The site on the Fe2OG dioxygenase domain of leucoanthocyanidin dioxygenase 1 from rice (Oryza sativa subsp. indica) poses a twofold chemical problem. Its strand edges offer backbone groups that need hydrogen-bond partners, while the aliphatic and aromatic side chains beside them need shelter from water. The starting design, an 87-residue minibinder, meets the edges with strands and the side chains with helices and loops. Nothing here is measured in a laboratory: the structures are computed, and each effect is judged from the predicted interface.

Target sequence: LLLQLKINYYPRCPRPDLAVGVEAHTDVSALSFILHNGVPGLQVHHAGSWVTARPEPGTIVVHVGDALEILTNGRYTSVLHRGLVSRDAVRLSWVVFCEP

Starting binder: SEVEEKMKDEKEDKFFFEFEDFRKILEEFDKSENRNYVVLRRASLSPSLRKKEPKLKEISEKLIEKYIKEKDTKDKFVTITIRIRKK

Folding the sequences together gives this model.
């Protein structure tokens, strides 16, 4: 079992609507665990729209990845998500990728 | 202890799930209508994850701050990837 940690630093951006954070994608992992520094910016595509996974204290977001979708024949579906920048704060995200 | 420590952290793979955590997470997905993501309280995860998270964040923030100063990249998006192997 291989784990990978990715740490994303998003600087403050005066025009967040014009900046590139992390473009929409799915993870190839089985599961992805996303920790936050309390600054919003993680969005998931759910039911045809982008939803912010609000960074409530003490919470972690868990994503289904491509490998789990394949292994379960679609019982769990890989989630399209993106990372936005913030005007007012540095955003940090820690993503732990759990491979099959 | 800077770059080499990051490489050694890849070898010190104490940041892992136990099987019970994985099963509990799948149960949370089964309760969800969408079965593609969930938001969990940290208390629903394994004790080892809960203990390691604050330390991981502290070390990561120090690494990022050091990297930003050395490369003068405070206004740029930065990604640092660390591979963690499990035996």
């Amino acid at each position: 079992l291989l784990l990978q940690l990715k740490i994303n630093y998003y600087p403050r951006c005066p025009r967040p609507d014009l900046a590139v954070g992390v473009e929409a994608h799915t993870d190839v992992s089985a599961l992805s665990f996303i920790l936050h520094n309390g600054v919003p910016g993680l969005q998931v595509h759910h039911a045809g729209s982008w939803v912010t996974a609000r960074p409530e204290p003490g919470t972690i977001v868990v994503h289904v990845g491509d490998a789990l979708e394949i292994l379960t024949n679609g019982r769990y579906t890989s989630v399209l998500h993106r990372g936005l920048v913030s005007r007012d704060a540095v955003r940090l995200s820690w993503v732990v990728f759990c491979e099959p | 202890s800077e770059v080499e420590e990051k490489m050694k952290d890849e070898k010190e793979d104490k940041f892992f799930f136990e099987f019970e955590d994985f099963r509990k997470i799948l149960e949370e997905f089964d309760k969800s209508e969408n079965r593609n993501y969930v938001v969990l309280r940290r208390a629903s995860l394994s004790p080892s994850l809960r203990k390691k998270e604050p330390k991981l964040k502290e070390i990561s923030e120090k690494l990022i701050e050091k990297y930003i100063k050395e490369k003068d990249t405070k206004d740029k998006f930065v990604t640092i990837t660390i591979r963690i192997r499990k035996k």

Each variant is made from, and compared with, the template, meaning the best design up to that point. Residues belong to the binder unless identified as the target's.

## Variant 1: position 61

E to N at position 61 is predicted to be harmless, though no improvement, and the template stays. The glutamate, in helix 2, rests against target L92, which the shorter asparagine hardly reaches. That contact appears to matter little.

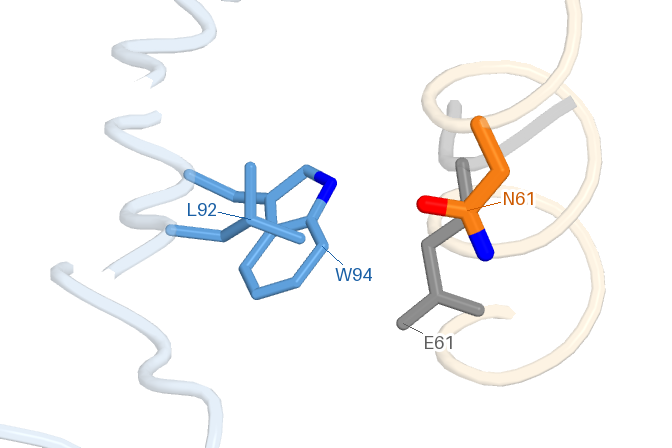
E to N at position 61 beside target L92 and W94, with the old side chain gray, the new one orange and target residues blue. Throughout, dashed lines are the polar contacts of just the one model drawn; the text goes by what most predictions agree on, which may be fewer bonds.

## Variant 2: positions 83 and 84

With R to K at position 83 and I to F at position 84, the design comes out ahead in the prediction and becomes the template. Both lie in strand 3. K83 settles against target Q4, which the arginine only grazes. F84 keeps the backbone hydrogen bond to target L3 and adds packing against target L3 and L5. A broad ring plausibly covers these leucines better, although either substitution could supply the gain.

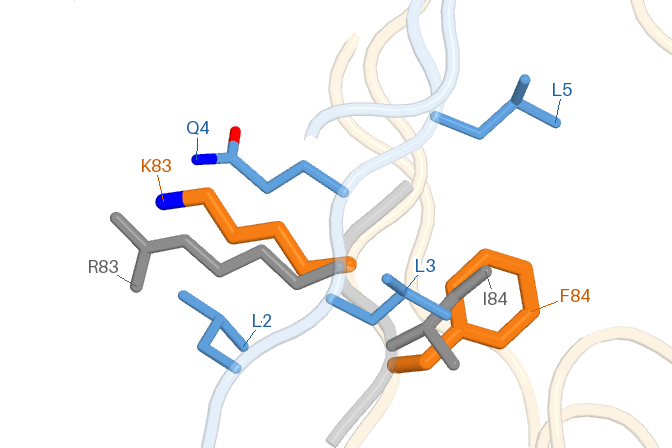
R to K at position 83 and I to F at position 84, with target L2, L3, Q4 and L5.

## Variant 3: positions 19 and 36

Combining F to R at position 19 with N to F at position 36 is predicted to be harmful, and neither is kept. In the template, F19 of helix 1 covers target F33 and C98, a nonpolar patch where arginine finds no lasting contact. In the loop, F36 retains the backbone bond to target V64 but trades a hydrogen bond to target H46 for packing, and Y37 loses touch with that histidine. Either site could account for the setback.

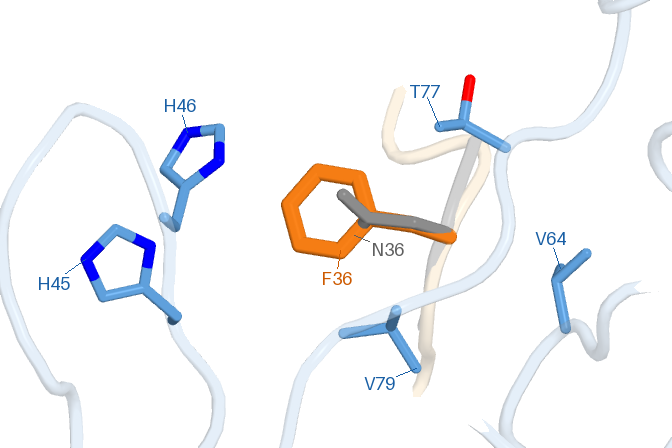
N to F at position 36, with target H46, V64, T77 and V79.

## Variant 4: positions 76 and 77

K to D at position 76 together with F to G at position 77 comes out behind in the prediction. Loop position 76 is marginal to the interface with either residue, but F77 lies among target N8, Y9, Y10 and V22. Glycine gives up that packing, and the hydrogen bond from the K74 backbone to target Y9 also disappears. The missing ring is the likelier cause.

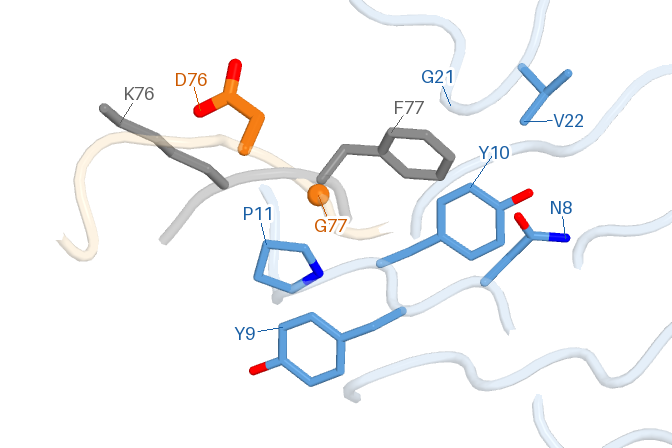
K to D at position 76 and F to G at position 77, with target N8, Y9, Y10, P11 and V22.

## Variant 5: positions 42 and 60

R to N at position 42 and S to K at position 60 are jointly predicted to be very harmful. N42 preserves the loop's backbone bond to target G58 but lacks the arginine's packing against target G58 and I60. In helix 2, K60 still meets target I7 and W94, without the serine's hydrogen bond to the tryptophan. A long, charged side chain may fit poorly there, though the two effects cannot be separated.

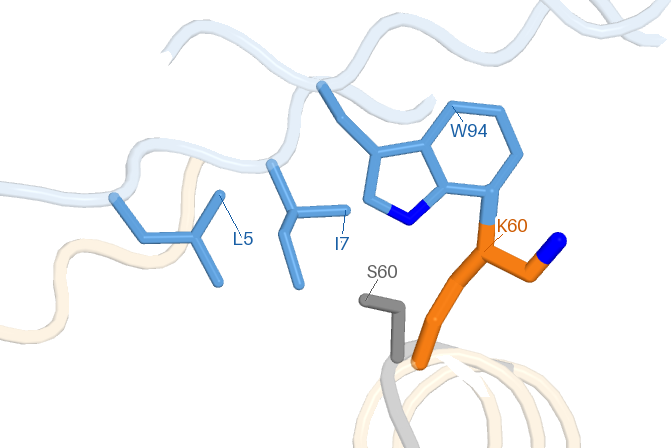
S to K at position 60, with target L5, I7 and W94.

## Variant 6: positions 35 and 64

The variant carrying R to W at position 35 and I to D at position 64 comes out far behind in the prediction. In the template, loop residue R35 lies along target R75 and Y76, and I64 of helix 2 fits against target I7, Y9 and L92. The variant cannot be placed reliably on the target, so its contacts are unknown. Burying a carboxylate in place of isoleucine would probably be costly, but the tryptophan may contribute too.

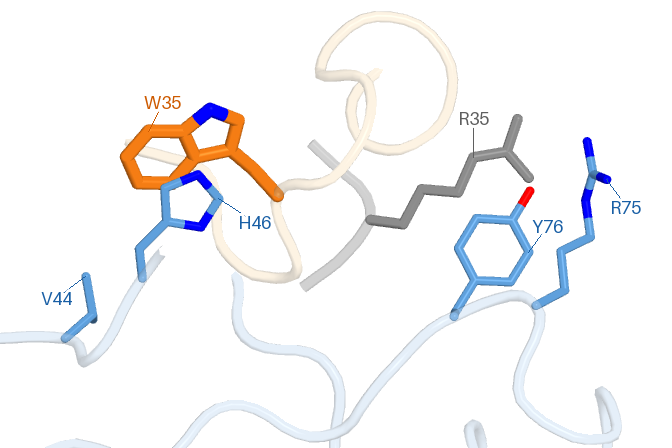
R to W at position 35, laid onto the template's pose, with target V44, H46, R75 and Y76.

## Variant 7: positions 36 and 42

Pairing N to G at position 36 with R to L at position 42 is predicted to be helpful, and both enter the template. These loop residues flank strand 2 and keep their backbone bonds to target V64 and G58, respectively. Glycine sheds the asparagine's side-chain contacts, but N34 gains a hydrogen bond to the backbone of target R75, and R35 leaves that like-charged residue for target H46. Glycine may let the loop relax, while leucine offers target I60 a nonpolar partner; neither is tested alone.

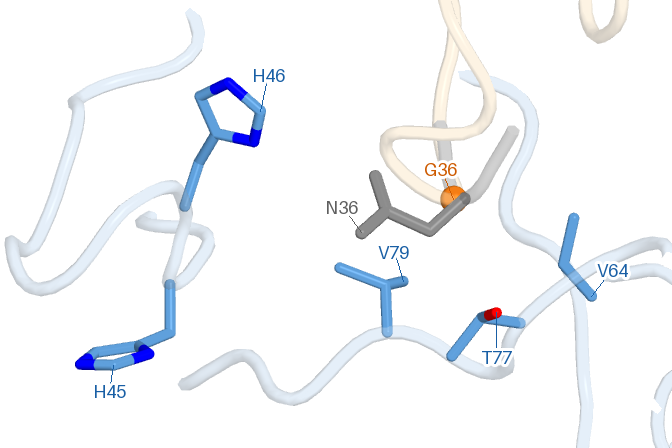
N to G at position 36, with target H46, V64, T77 and V79.

## Variant 8: positions 25 and 57

I to M at position 25 plus K to I at position 57 leaves the design far behind in the prediction. In helix 1, methionine keeps the isoleucine's contacts with target F33 and V62 but misses target L31. In helix 2, I57 still touches target W94 but cannot reproduce the lysine's hydrogen bond to the backbone of target H36. Both losses may count.

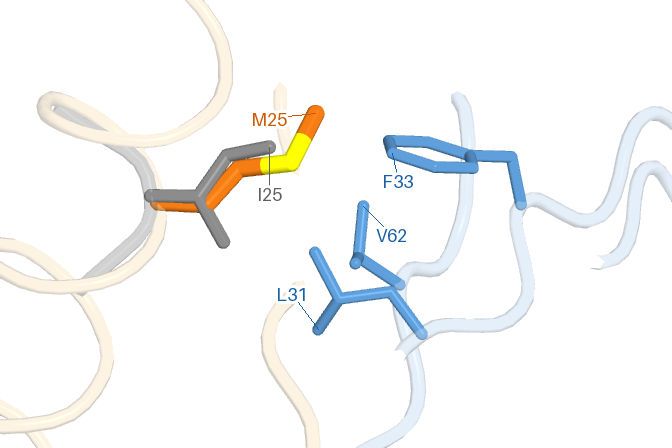
I to M at position 25, with target L31, F33 and V62.

## Variant 9: positions 30 and 57

D to E at position 30 with K to E at position 57 is predicted to be strongly harmful. E30 in helix 1 preserves the salt bridge to target R75 and the hydrogen bond to target Y76, whereas E57 loses the bond to the backbone of target H36. Since variant 8 shares this loss, the lysine is probably important, although both variants also lose contacts from position 25 to target L31 and from L45 to target F33.

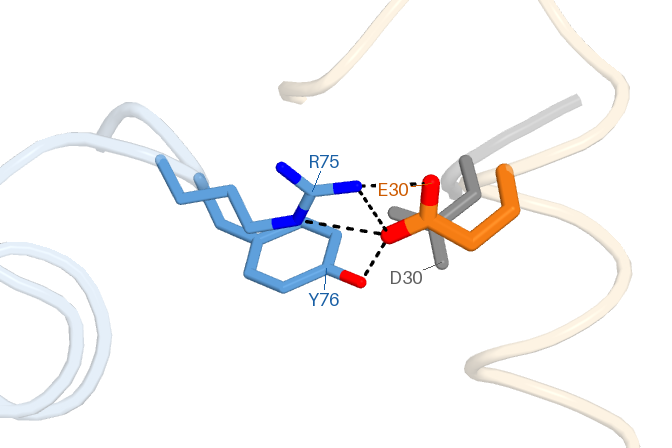
D to E at position 30, with target R75 and Y76.

## Variant 10: position 18

On its own, E to T at position 18 comes out behind in the prediction. Neither residue at this loop position holds a contact with the target, so direct interactions do not explain the result. Packing lost elsewhere, including I25 against target L31, suggests an indirect effect.

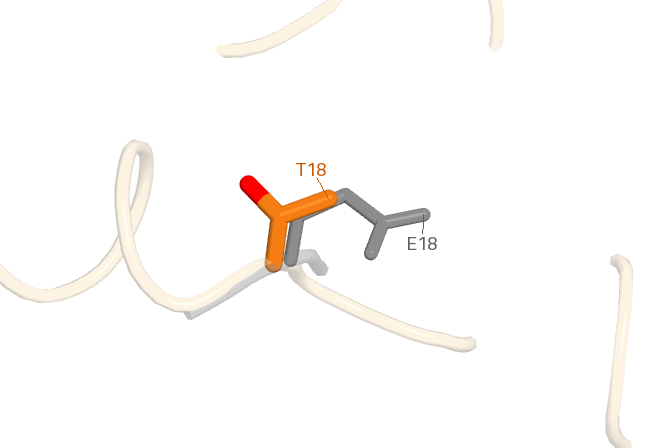
E to T at position 18, with no target residue near enough to draw.

## Variant 11: positions 34 and 86

Together, N to S at position 34 and K to Y at position 86 are predicted to be harmful. The loop asparagine hydrogen-bonds to target T77 and the backbone of target R75; serine instead leans on target H46. Near the C terminus, Y86 gains a backbone bond to target L1 and packing against target L1 and L3, where lysine makes only glancing contact. These gains seem insufficient to offset losses in the loop and elsewhere.

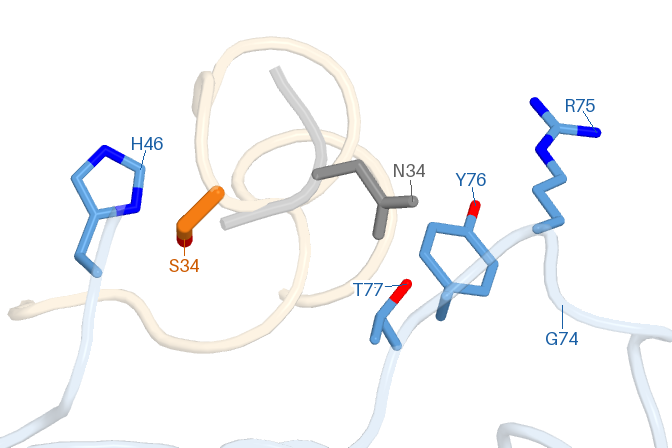
N to S at position 34, with target H46, R75, Y76 and T77.

## Variant 12: position 60

S to W at position 60 comes out far behind in the prediction. The tryptophan touches target L35 as well as target I7 and W94, but the serine's hydrogen bond is gone, as are distant contacts made by I25, N34 and R35. The bulky ring probably props helix 2 away from the surface and shifts the binder.

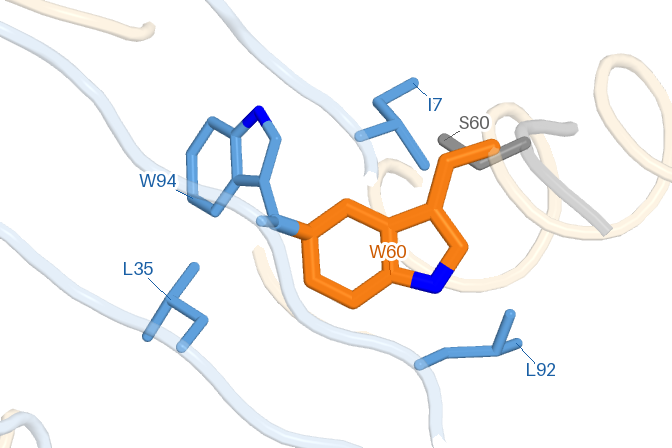
S to W at position 60, with target I7, L35, L92 and W94.

## Variant 13: position 60

S to G at position 60 is predicted to be helpful and is carried into the template. Glycine only brushes target I7 and W94 and lacks the serine's hydrogen bond, so that bond is evidently dispensable. Elsewhere some contacts lapse, while F16 gains target F33 and V96 and F17 gains target L31. Taken with the lysine and tryptophan variants, this suggests that a minimal residue here lets the binder seat better.

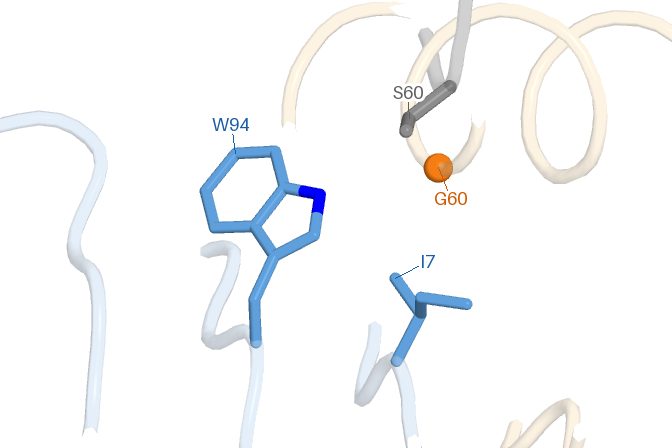
S to G at position 60, with target I7 and W94.

## Variant 14: positions 77 and 82

With F to K at position 77 and I to V at position 82, the design falls behind in the prediction. Lysine reaches target Y10 and G21 but abandons the ring's contacts with target N8, Y9 and V22. In strand 3, valine stays paired with target L5 but no longer reaches target I7. Both reduce nonpolar coverage, and the result agrees with variant 4 in suggesting that F77 matters.

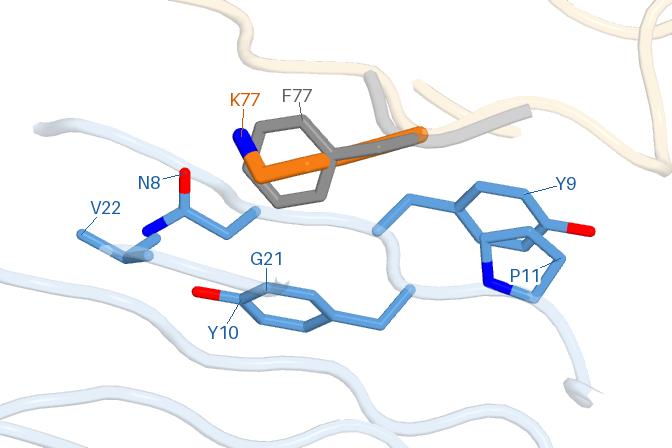
F to K at position 77, with target N8, Y9, Y10, G21 and V22.

## Variant 15: position 64

I to W at position 64 is predicted to be very harmful. Isoleucine fits among target I7, Y9 and L92, whereas tryptophan retains only the tyrosine. The K57 backbone also loses its hydrogen bond to target W94, and I80 its packing against target I7. With variant 6, this points to a site suited to a nonpolar side chain of moderate size.

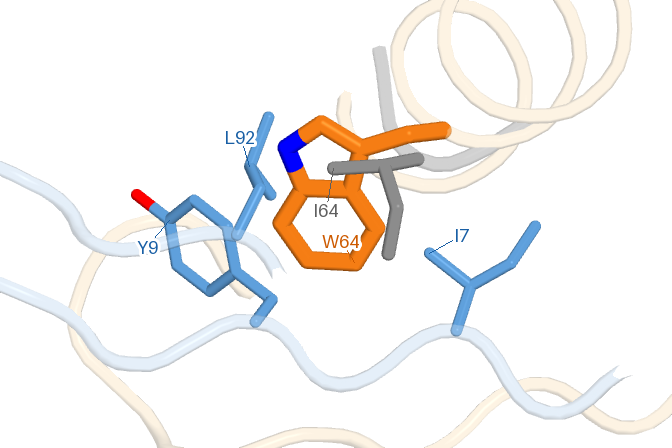
I to W at position 64, with target I7, Y9 and L92.

## Variant 16: positions 40 and 61

L to V at position 40 combined with E to N at position 61 comes out behind in the prediction. V40 keeps the strand 2 backbone bond to target I60. N61 largely loses the glutamate's contact with target W94, and F16 parts from target F33 and V96. The asparagine is harmless in variant 1, which casts suspicion on valine, but the template has since changed and the contacts at position 40 offer no explanation.

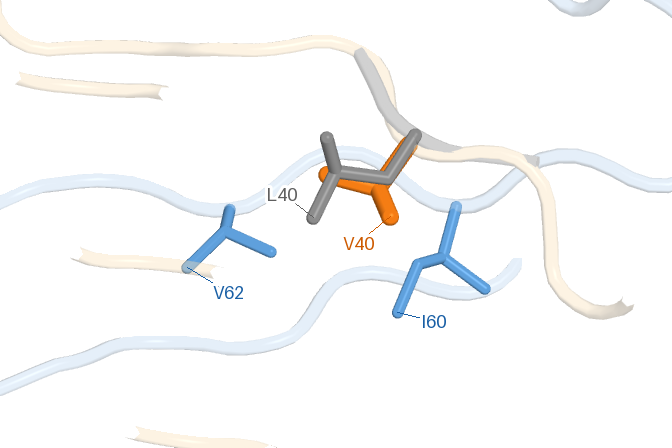
L to V at position 40, with target I60 and V62.

## Variant 17: positions 37 and 84

Y to R at position 37 alongside F to Y at position 84 is predicted to be severely harmful. Y37 in strand 2 lies against target V44 and H63, while arginine makes no persistent contact. Y84 engages target L3 just as phenylalanine does. Loss of the ring at position 37 is thus the more plausible cause, accompanied by reduced packing from F16.

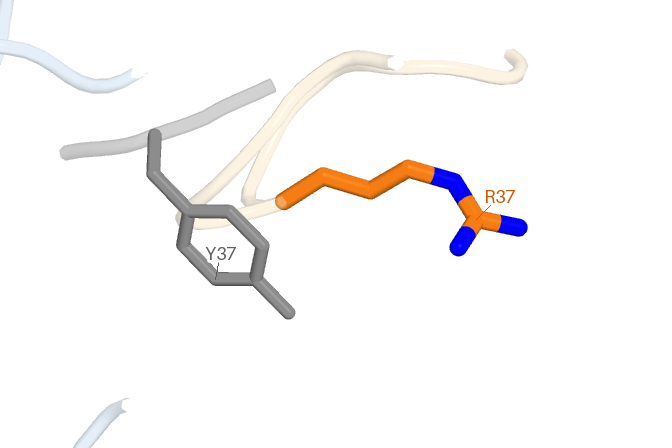
Y to R at position 37, with the template laid onto the variant's pose and no target residue near enough to draw.

## The resulting design and the target's preferences

The best design is variant 13, which comes out far ahead of the start in the prediction and has a confidently modelled interface. It carries N to G at position 36, R to L at position 42, S to G at position 60, R to K at position 83 and I to F at position 84.

Final binder: SEVEEKMKDEKEDKFFFEFEDFRKILEEFDKSENRGYVVLRLASLSPSLRKKEPKLKEIGEKLIEKYIKEKDTKDKFVTITIKFRKK

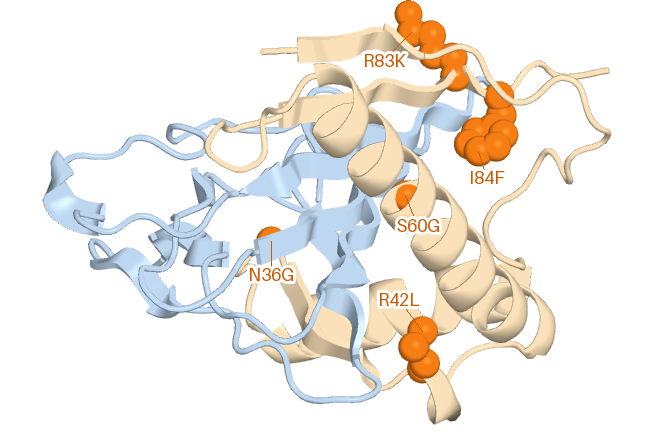
The final complex, with the target pale blue, the binder pale orange and side chains that differ from the start as orange spheres.

The predictions favor a binder that pairs with both strand edges: positions 36 to 42 run along target V64 to G58, and positions 78 to 84 along target Y9 to L3. Around this backbone framework they favor aromatic rings at position 37 for target V44 and H63, at 77 for target Y9, Y10 and V22, and at 84 for target L3, although the evidence for each comes from paired substitutions. Nonpolar residues in and just before helix 1, including F16, F17, I25 and F29, cover the patch around target L31, F33 and V62. The favored design also keeps polar links from D30 to target R75 and Y76, from N34 to target T77, and from K57 to the backbone of target H36.

The clearest preferences concern size along helix 2, with glycine at position 60 facing target I7 and W94 and isoleucine at 64 beside it. Glycine at 36 and leucine at 42 are favored as a pair. The predictions argue against bulk at 60 or 64, against charged residues in place of those covering nonpolar surface, and probably against removing the hydrogen-bonding side chains at 34 and 57.